# A minibinder against a mycobacterial anti-sigma factor antagonist

The binder covers a surface formed by two helical stretches and neighbouring loops on the anti-sigma factor antagonist of Mycolicibacterium psychrotolerans. Leucines and methionines lie at its centre, with polar and charged residues around them. The 81-residue binder meets it mainly through helices 3 and 4.

Target sequence: MIVVSDETTQADGHTALPSDRLFALDAIPMDGVVVLAARGEVDLTTAPVLADAIASHLAAAPYGLIVDLSNVDFLASAGMTVLLEGHQSARRSEKRFGVVADGRGTSRPMKLMGLDRELSLHATLSDALSDFR

Starting binder: SDEEFERVLRLLEELIEAYEAGDKEGFEILLDRLRREVRSGDNSFIREFLRELERSPERFFEALITFRRLFRILEERRREE

Nothing here is measured in a lab: both the structures and the outcomes are computed. Each variant is made from and compared with the reference, meaning the best design so far.

## Helix 3 and the end of helix 4

L53I/R55K changes binder Leu53, which has no steady target contact, and Arg55, which forms a salt bridge with target Glu41 and lies against target Phe74. This variant is predicted to bind worse. It has no reliable placement on the target, so its contacts cannot be read. Lysine may be a poor substitute for arginine's flat guanidinium group, though L53I could also contribute.

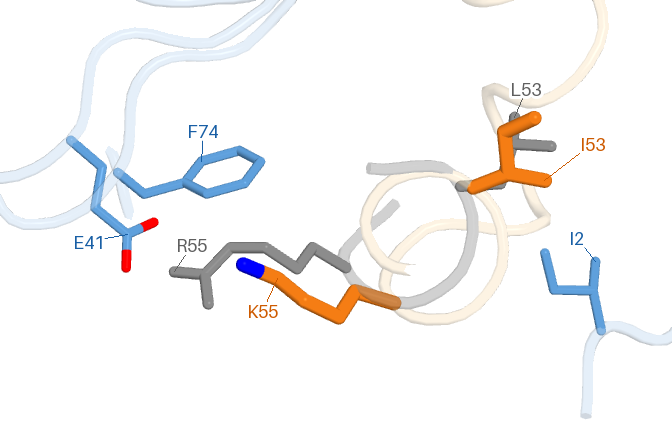
L53I/R55K is overlaid on the earlier pose near target Glu41 and Phe74, with old side chains gray, new ones orange and target residues blue. Only one of the repeated predictions is pictured each time, with dashes for its possible hydrogen bonds; the text goes by what most predictions agree on, which may be fewer bonds.

E52D/R55K pairs the same lysine with a shortening of binder Glu52, which rests on target Ala76 and Ser77 and hydrogen-bonds to that serine's backbone and side chain. The computed call is worse, again without a dependable pose. As the replacement common to both variants, R55K is the natural suspect, but it is not tested alone.

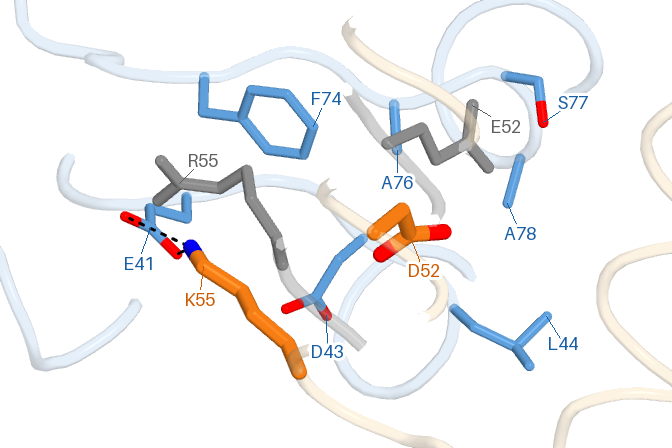
E52D/R55K is shown with target Glu41, Phe74, Ala76 and Ser77.

E81Q neutralizes the binder's last side chain, which sits near the like charge of target Glu118. Predicted affinity about matches the reference, and the replacement is not kept. The glutamine only grazes Glu118, suggesting that the repulsion costs little in this design.

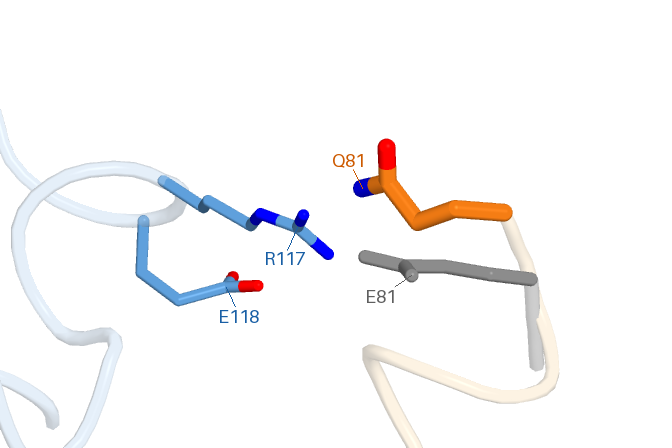
E81Q is shown beside target Arg117 and Glu118.

F5L/E52H alters binder Phe5, a helix 1 residue that just brushes target Met113, along with the glutamate bonded to target Ser77. With this pair, the binder is modelled to hold the target less firmly. No clear pose emerges. Histidine probably cannot reproduce the carboxylate's hydrogen bonds, although losing Phe5 might also disturb the binder's own packing.

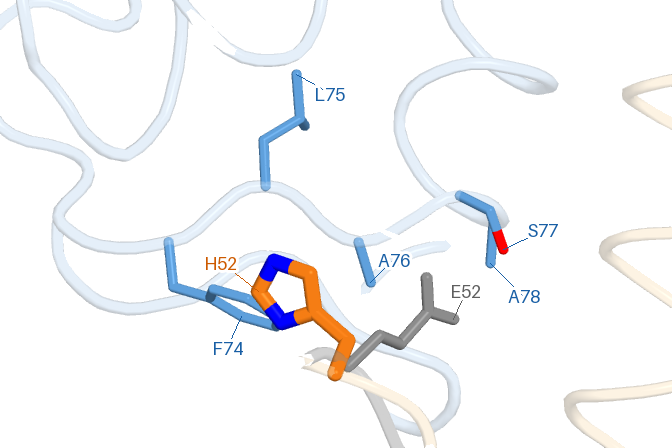
E52H is overlaid on the earlier pose near target Phe74, Ala76 and Ser77.

F5W/L74H enlarges binder Phe5 and replaces Leu74, which sits against target Leu84, Met113 and Leu115. Predicted binding worsens, and the binder's placement is uncertain. A polar imidazole seems ill suited to that hydrophobic patch, but its effect cannot be separated from the tryptophan's.

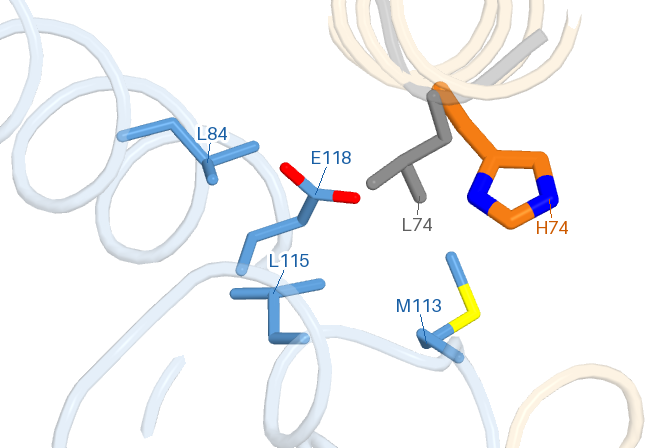
L74H is overlaid on the earlier pose among target Leu84, Met113 and Leu115.

E52D now comes alone, shortening the binder side chain that bonds to target Ser77. It is expected to leave affinity about intact, and the starting design remains the reference. Aspartate keeps the hydrogen bonds and the contact with target Ala76. Binder Glu48 picks up target Met113 as binder Leu74 loses it, and binder Arg51 reaches target Phe74. The carboxylate apparently matters more than its reach, which strengthens the case against R55K.

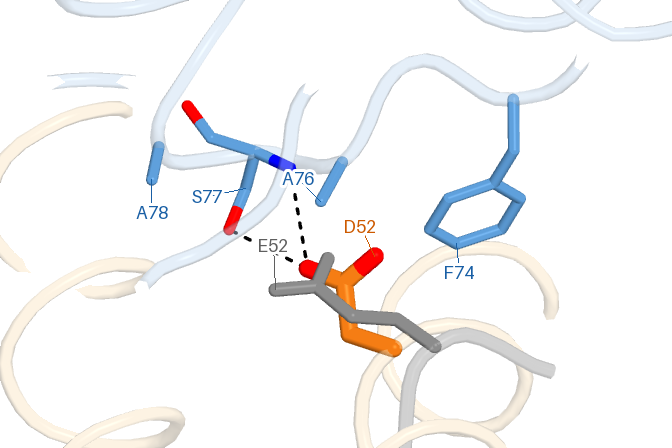
E52D is shown with target Phe74, Ala76, Ser77 and Ala78.

## The central face and its flanks

T66A trims a threonine in binder helix 4 that rests on target Ala78. The variant is predicted to bind far better and becomes the reference. Alanine only skims target Leu44, Ser77 and Ala78, while farther along the helix binder Arg77 gains packing against target Leu84 and a hydrogen bond to its backbone. Removing the branched side chain may let the helix settle more favorably, and alanine is also the better helix former.

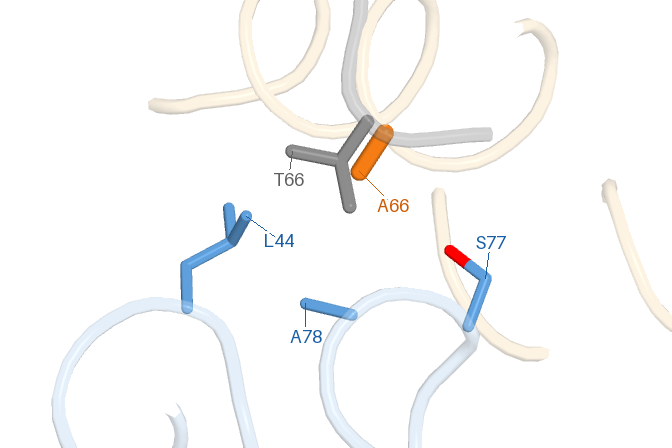
T66A is shown near target Leu44, Ser77 and Ala78.

E52D/R69K revisits the acid facing target Ser77 and changes binder Arg69, which lies on target Thr81 and now forms a salt bridge with target Glu85. The computed verdict is far worse. Both new residues keep their main partners, so the contacts explain little, although binder Arg78 now sits near the like charge of target Arg117. Suspicion falls on R69K, with the caveat that E52D was tolerated before T66A was present.

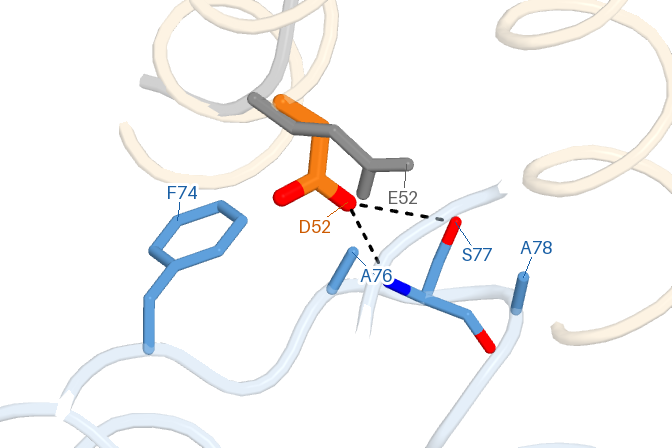
E52D is shown against target Phe74, Ala76 and Ser77.

S44P replaces a serine in binder helix 3 that makes only glancing contact with target Leu112. Predicted affinity falls far below the reference. Proline settles against Leu112, but binder Glu48 loses its own packing there. In this setting, the rigid ring may shift the helix at its neighbour's expense.

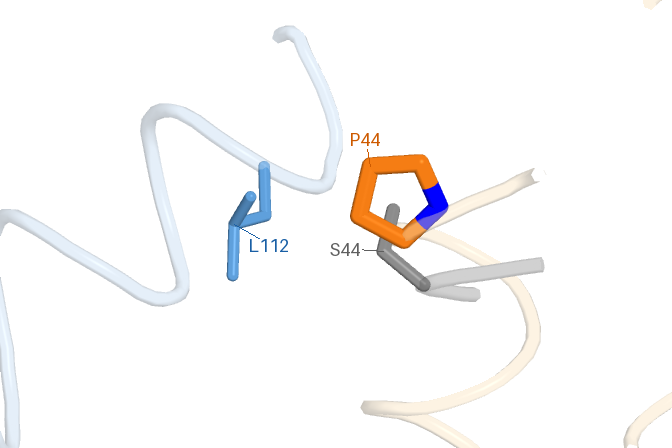
S44P is shown beside target Leu112.

E52R/R69L reverses the binder charge facing target Ser77 and removes the arginine that engages target Thr81 and Glu85. The binder is modelled to hold the target far less firmly, and no trustworthy pose results. Arginine cannot accept hydrogen bonds as a carboxylate does, and leucine cannot form a salt bridge, so either could be responsible.

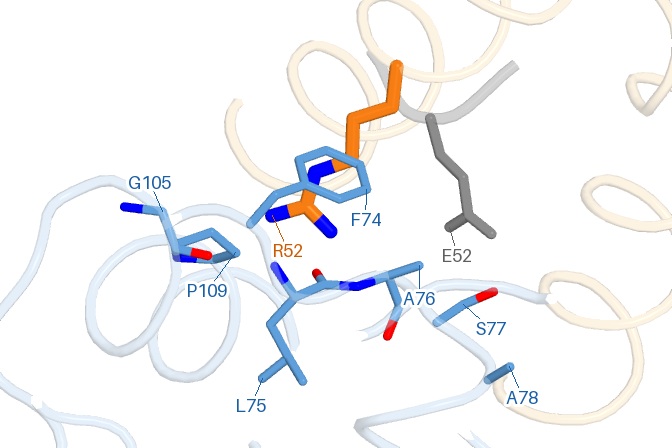
E52R is overlaid on the earlier pose near target Phe74, Ser77 and Pro109.

E48L/L74V changes binder Glu48, which lies on target Pro109 and Leu112, and shortens the leucine against target Leu84, Met113 and Leu115. Predicted binding improves, and both replacements enter the reference. Binder Leu48 spans target Pro109, Leu112 and Met113, whereas the valine scarcely reaches the old leucine's partners. Binder Phe45 gains packing on target Leu112, and binder Phe67 loses target Met113. Exchanging a charge for a leucine on a nonpolar surface is the likelier benefit, though neither change is isolated.

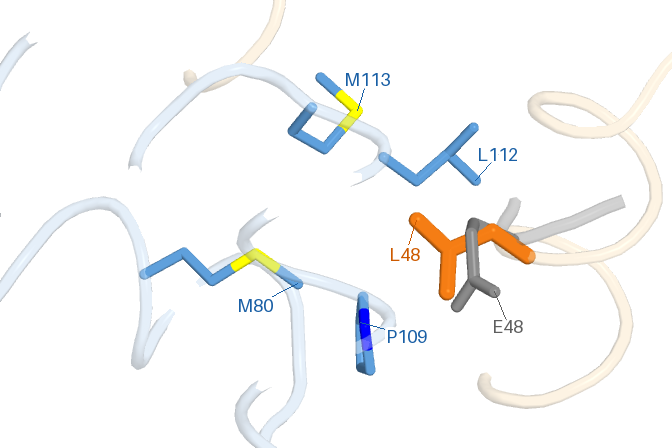
E48L is shown with target Met80, Pro109, Leu112 and Met113.

## The polar rim

R55W/E62W puts tryptophans in place of binder Arg55, the partner of target Glu41 and Phe74, and binder Glu62, which grazes target Leu44. The pair is expected to lower affinity sharply. The rings pack against those same residues, but the Glu41 salt bridge is gone. Among other rearrangements, binder Arg59 trades its hydrogen bond to target Thr45 for simple packing. The added bulk apparently does not repay the lost polar interactions.

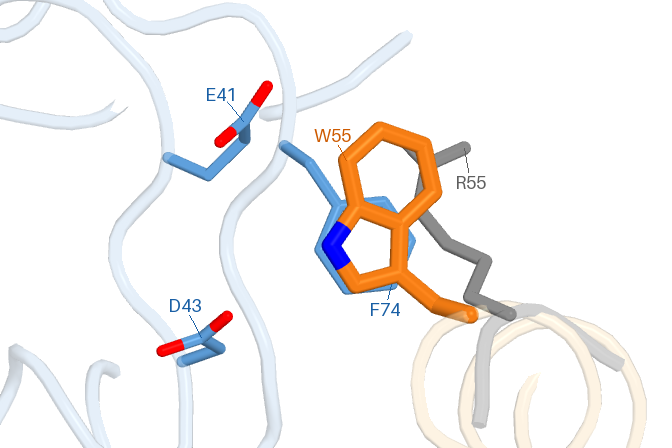
R55W is shown near target Glu41, Asp43 and Phe74.

F5V/E52M shrinks binder Phe5, at the fringe of target Met113, and replaces Glu52, which now touches target Phe74 as well as Ala76 and Ser77. This variant is predicted to bind far worse and cannot be placed with confidence. Methionine offers length without a carboxylate, consistent with a need for the Ser77 hydrogen bonds, but the valine may share the blame.

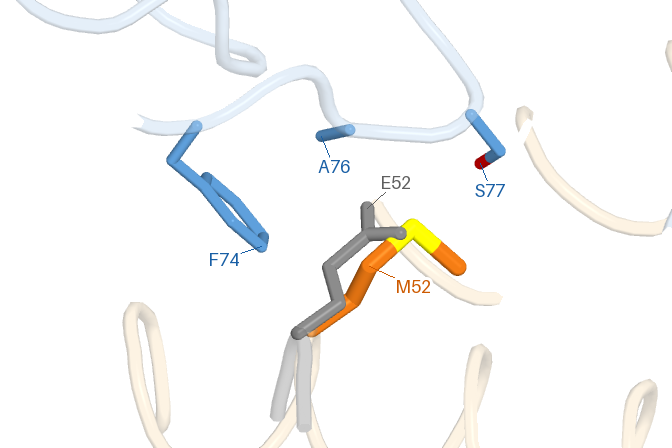
E52M is shown with target Phe74, Ala76 and Ser77.

R55L/R69K changes the binder arginines that pair with target Glu41 and Glu85. The prediction is far worse. Leucine stays on target Phe74 but loses the salt bridge, while lysine retains target Thr81 and Glu85. Binder Leu48 and Ile73 also lose their packing on target Leu112 and Thr81, respectively. The missing bridge is a plausible cause, though R69K also figures in an earlier large loss.

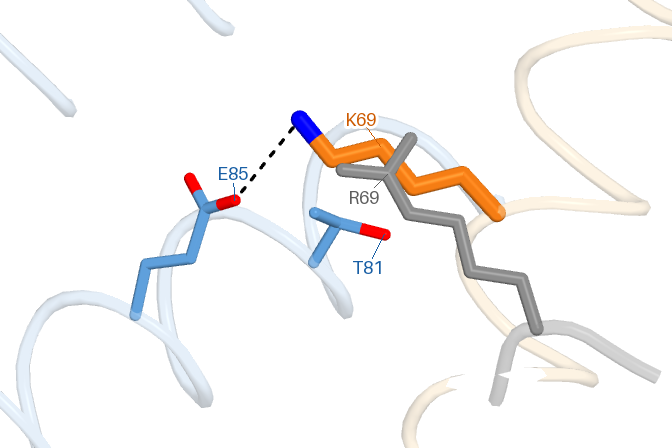
R69K is shown beside target Thr81 and Glu85.

S44P/E81Q combines two earlier replacements. In the present reference, binder Ser44 rests on target Leu112, and binder Glu81 forms a salt bridge with target Arg117 while lying near target Glu118. Predicted affinity rises, and both are carried forward. Proline keeps the Leu112 contact, and glutamine gives up the salt bridge but turns the Glu118 repulsion into a hydrogen bond. Neither helps alone in the earlier designs, so context seems to matter: perhaps binder Leu48 accommodates the proline better than Glu48 does.

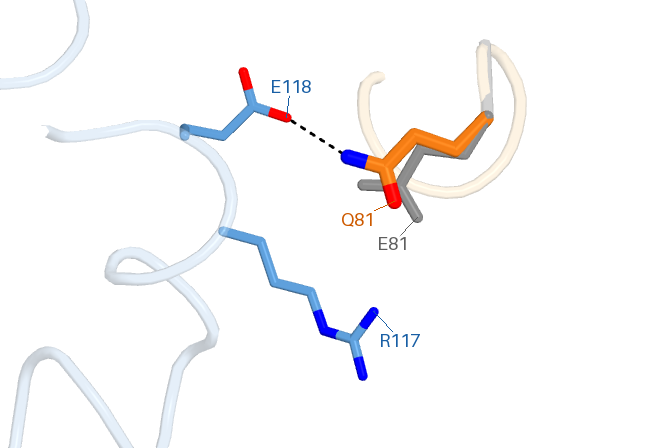
E81Q is shown with target Arg117 and Glu118.

## Around the target's methionines

L53V/F67W changes binder Leu53, still without a steady target contact, and Phe67, which lies against target Ser77. The binder is modelled to hold the target more firmly, and this variant becomes the reference. Tryptophan keeps Ser77 and extends to target Met80 and Met113, while valine makes no lasting contact. Methionines pack well against aromatic rings, so the larger indole is an attractive explanation, although L53V could act through the binder's fold.

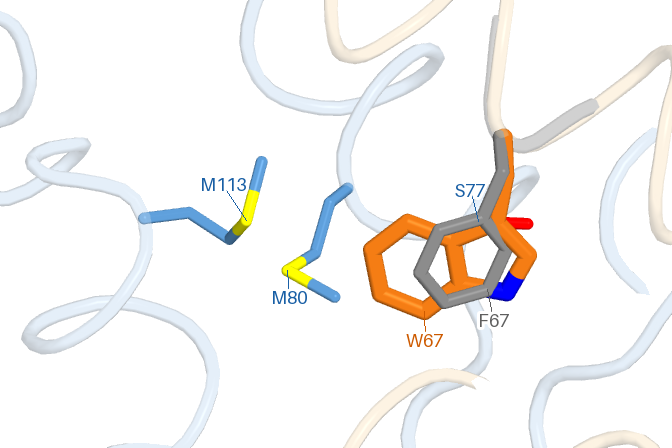
F67W is shown against target Ser77, Met80 and Met113.

F45I replaces the binder ring that covers target Leu112 and Met113. Predicted binding worsens. Isoleucine retains only Met113, and binder Leu48 loses its contact with that methionine. Hydrophobicity alone seems insufficient here, where the ring's breadth probably supports the neighbouring packing.

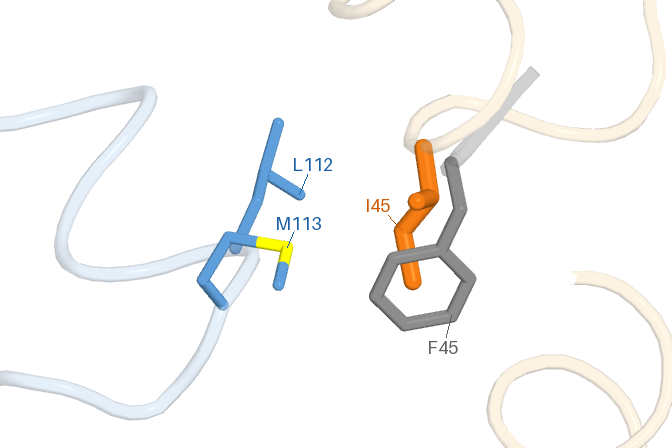
F45I is shown beside target Leu112 and Met113.

R69E/L70F reverses the binder charge facing target Thr81 and Glu85 and enlarges binder Leu70, which sits on target Ser77, Met80 and Met113. The pair is expected to lower affinity greatly, so the reference stands. Glutamate has no steady target contact, while phenylalanine adds target Thr81, Leu84 and Leu115. An acid near Glu85 is probably unfavorable, and the ring may crowd the interface despite touching more of it.

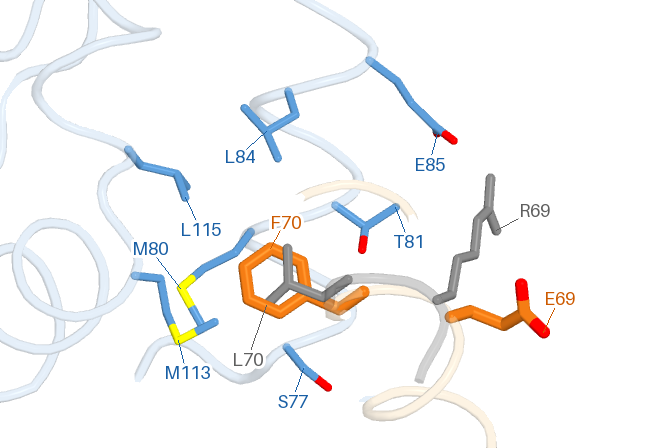
R69E/L70F is shown with target Met80, Thr81, Leu84, Glu85 and Met113.

## The interface as a whole

The best design is the L53V/F67W variant, which also carries S44P, E48L, T66A, L74V and E81Q. It is predicted to bind far better than the start, with a confidently modelled interface.

Final binder: SDEEFERVLRLLEELIEAYEAGDKEGFEILLDRLRREVRSGDNPFIRLFLREVERSPERFFEALIAWRRLFRIVEERRREQ

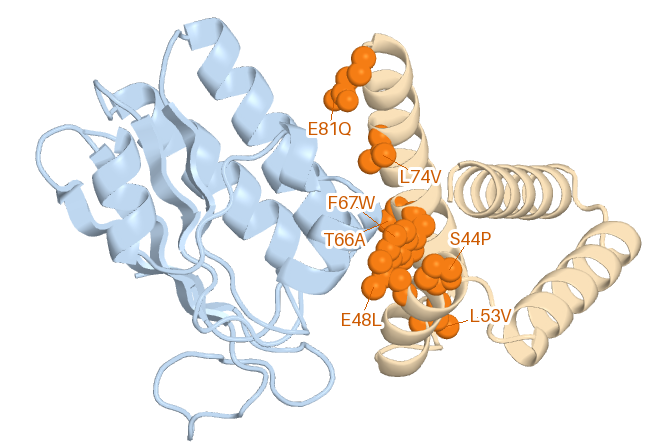
The final complex shows the target in pale blue and the binder in pale orange, with side chains that differ from the start as orange spheres.

The predictions favor a closely fitted hydrophobic centre. Binder Phe45 and Leu48 together cover target Pro109, Leu112 and Met113, while binder Trp67, Leu70 and Phe71 gather around target Met80 and Met113. Position 66 does better with a small side chain, and alanine there is the only gain traced to a single replacement.

Around that centre, they favor a carboxylate at binder position 52 for target Ser77, and arginines at 55 and 69 for target Glu41 and Glu85. Binder Arg59 also bonds to target Thr45, though it is never varied. Binder Pro44 and Gln81 are favored as a pair in a design that already has E48L/L74V.

The predictions argue against exchanging binder Phe45 for isoleucine, or assuming that Pro44 suits any background. On the weaker evidence of paired replacements, they also discourage removing the acid at 52, placing histidine at 74, and replacing Arg55 or Arg69, even with lysine.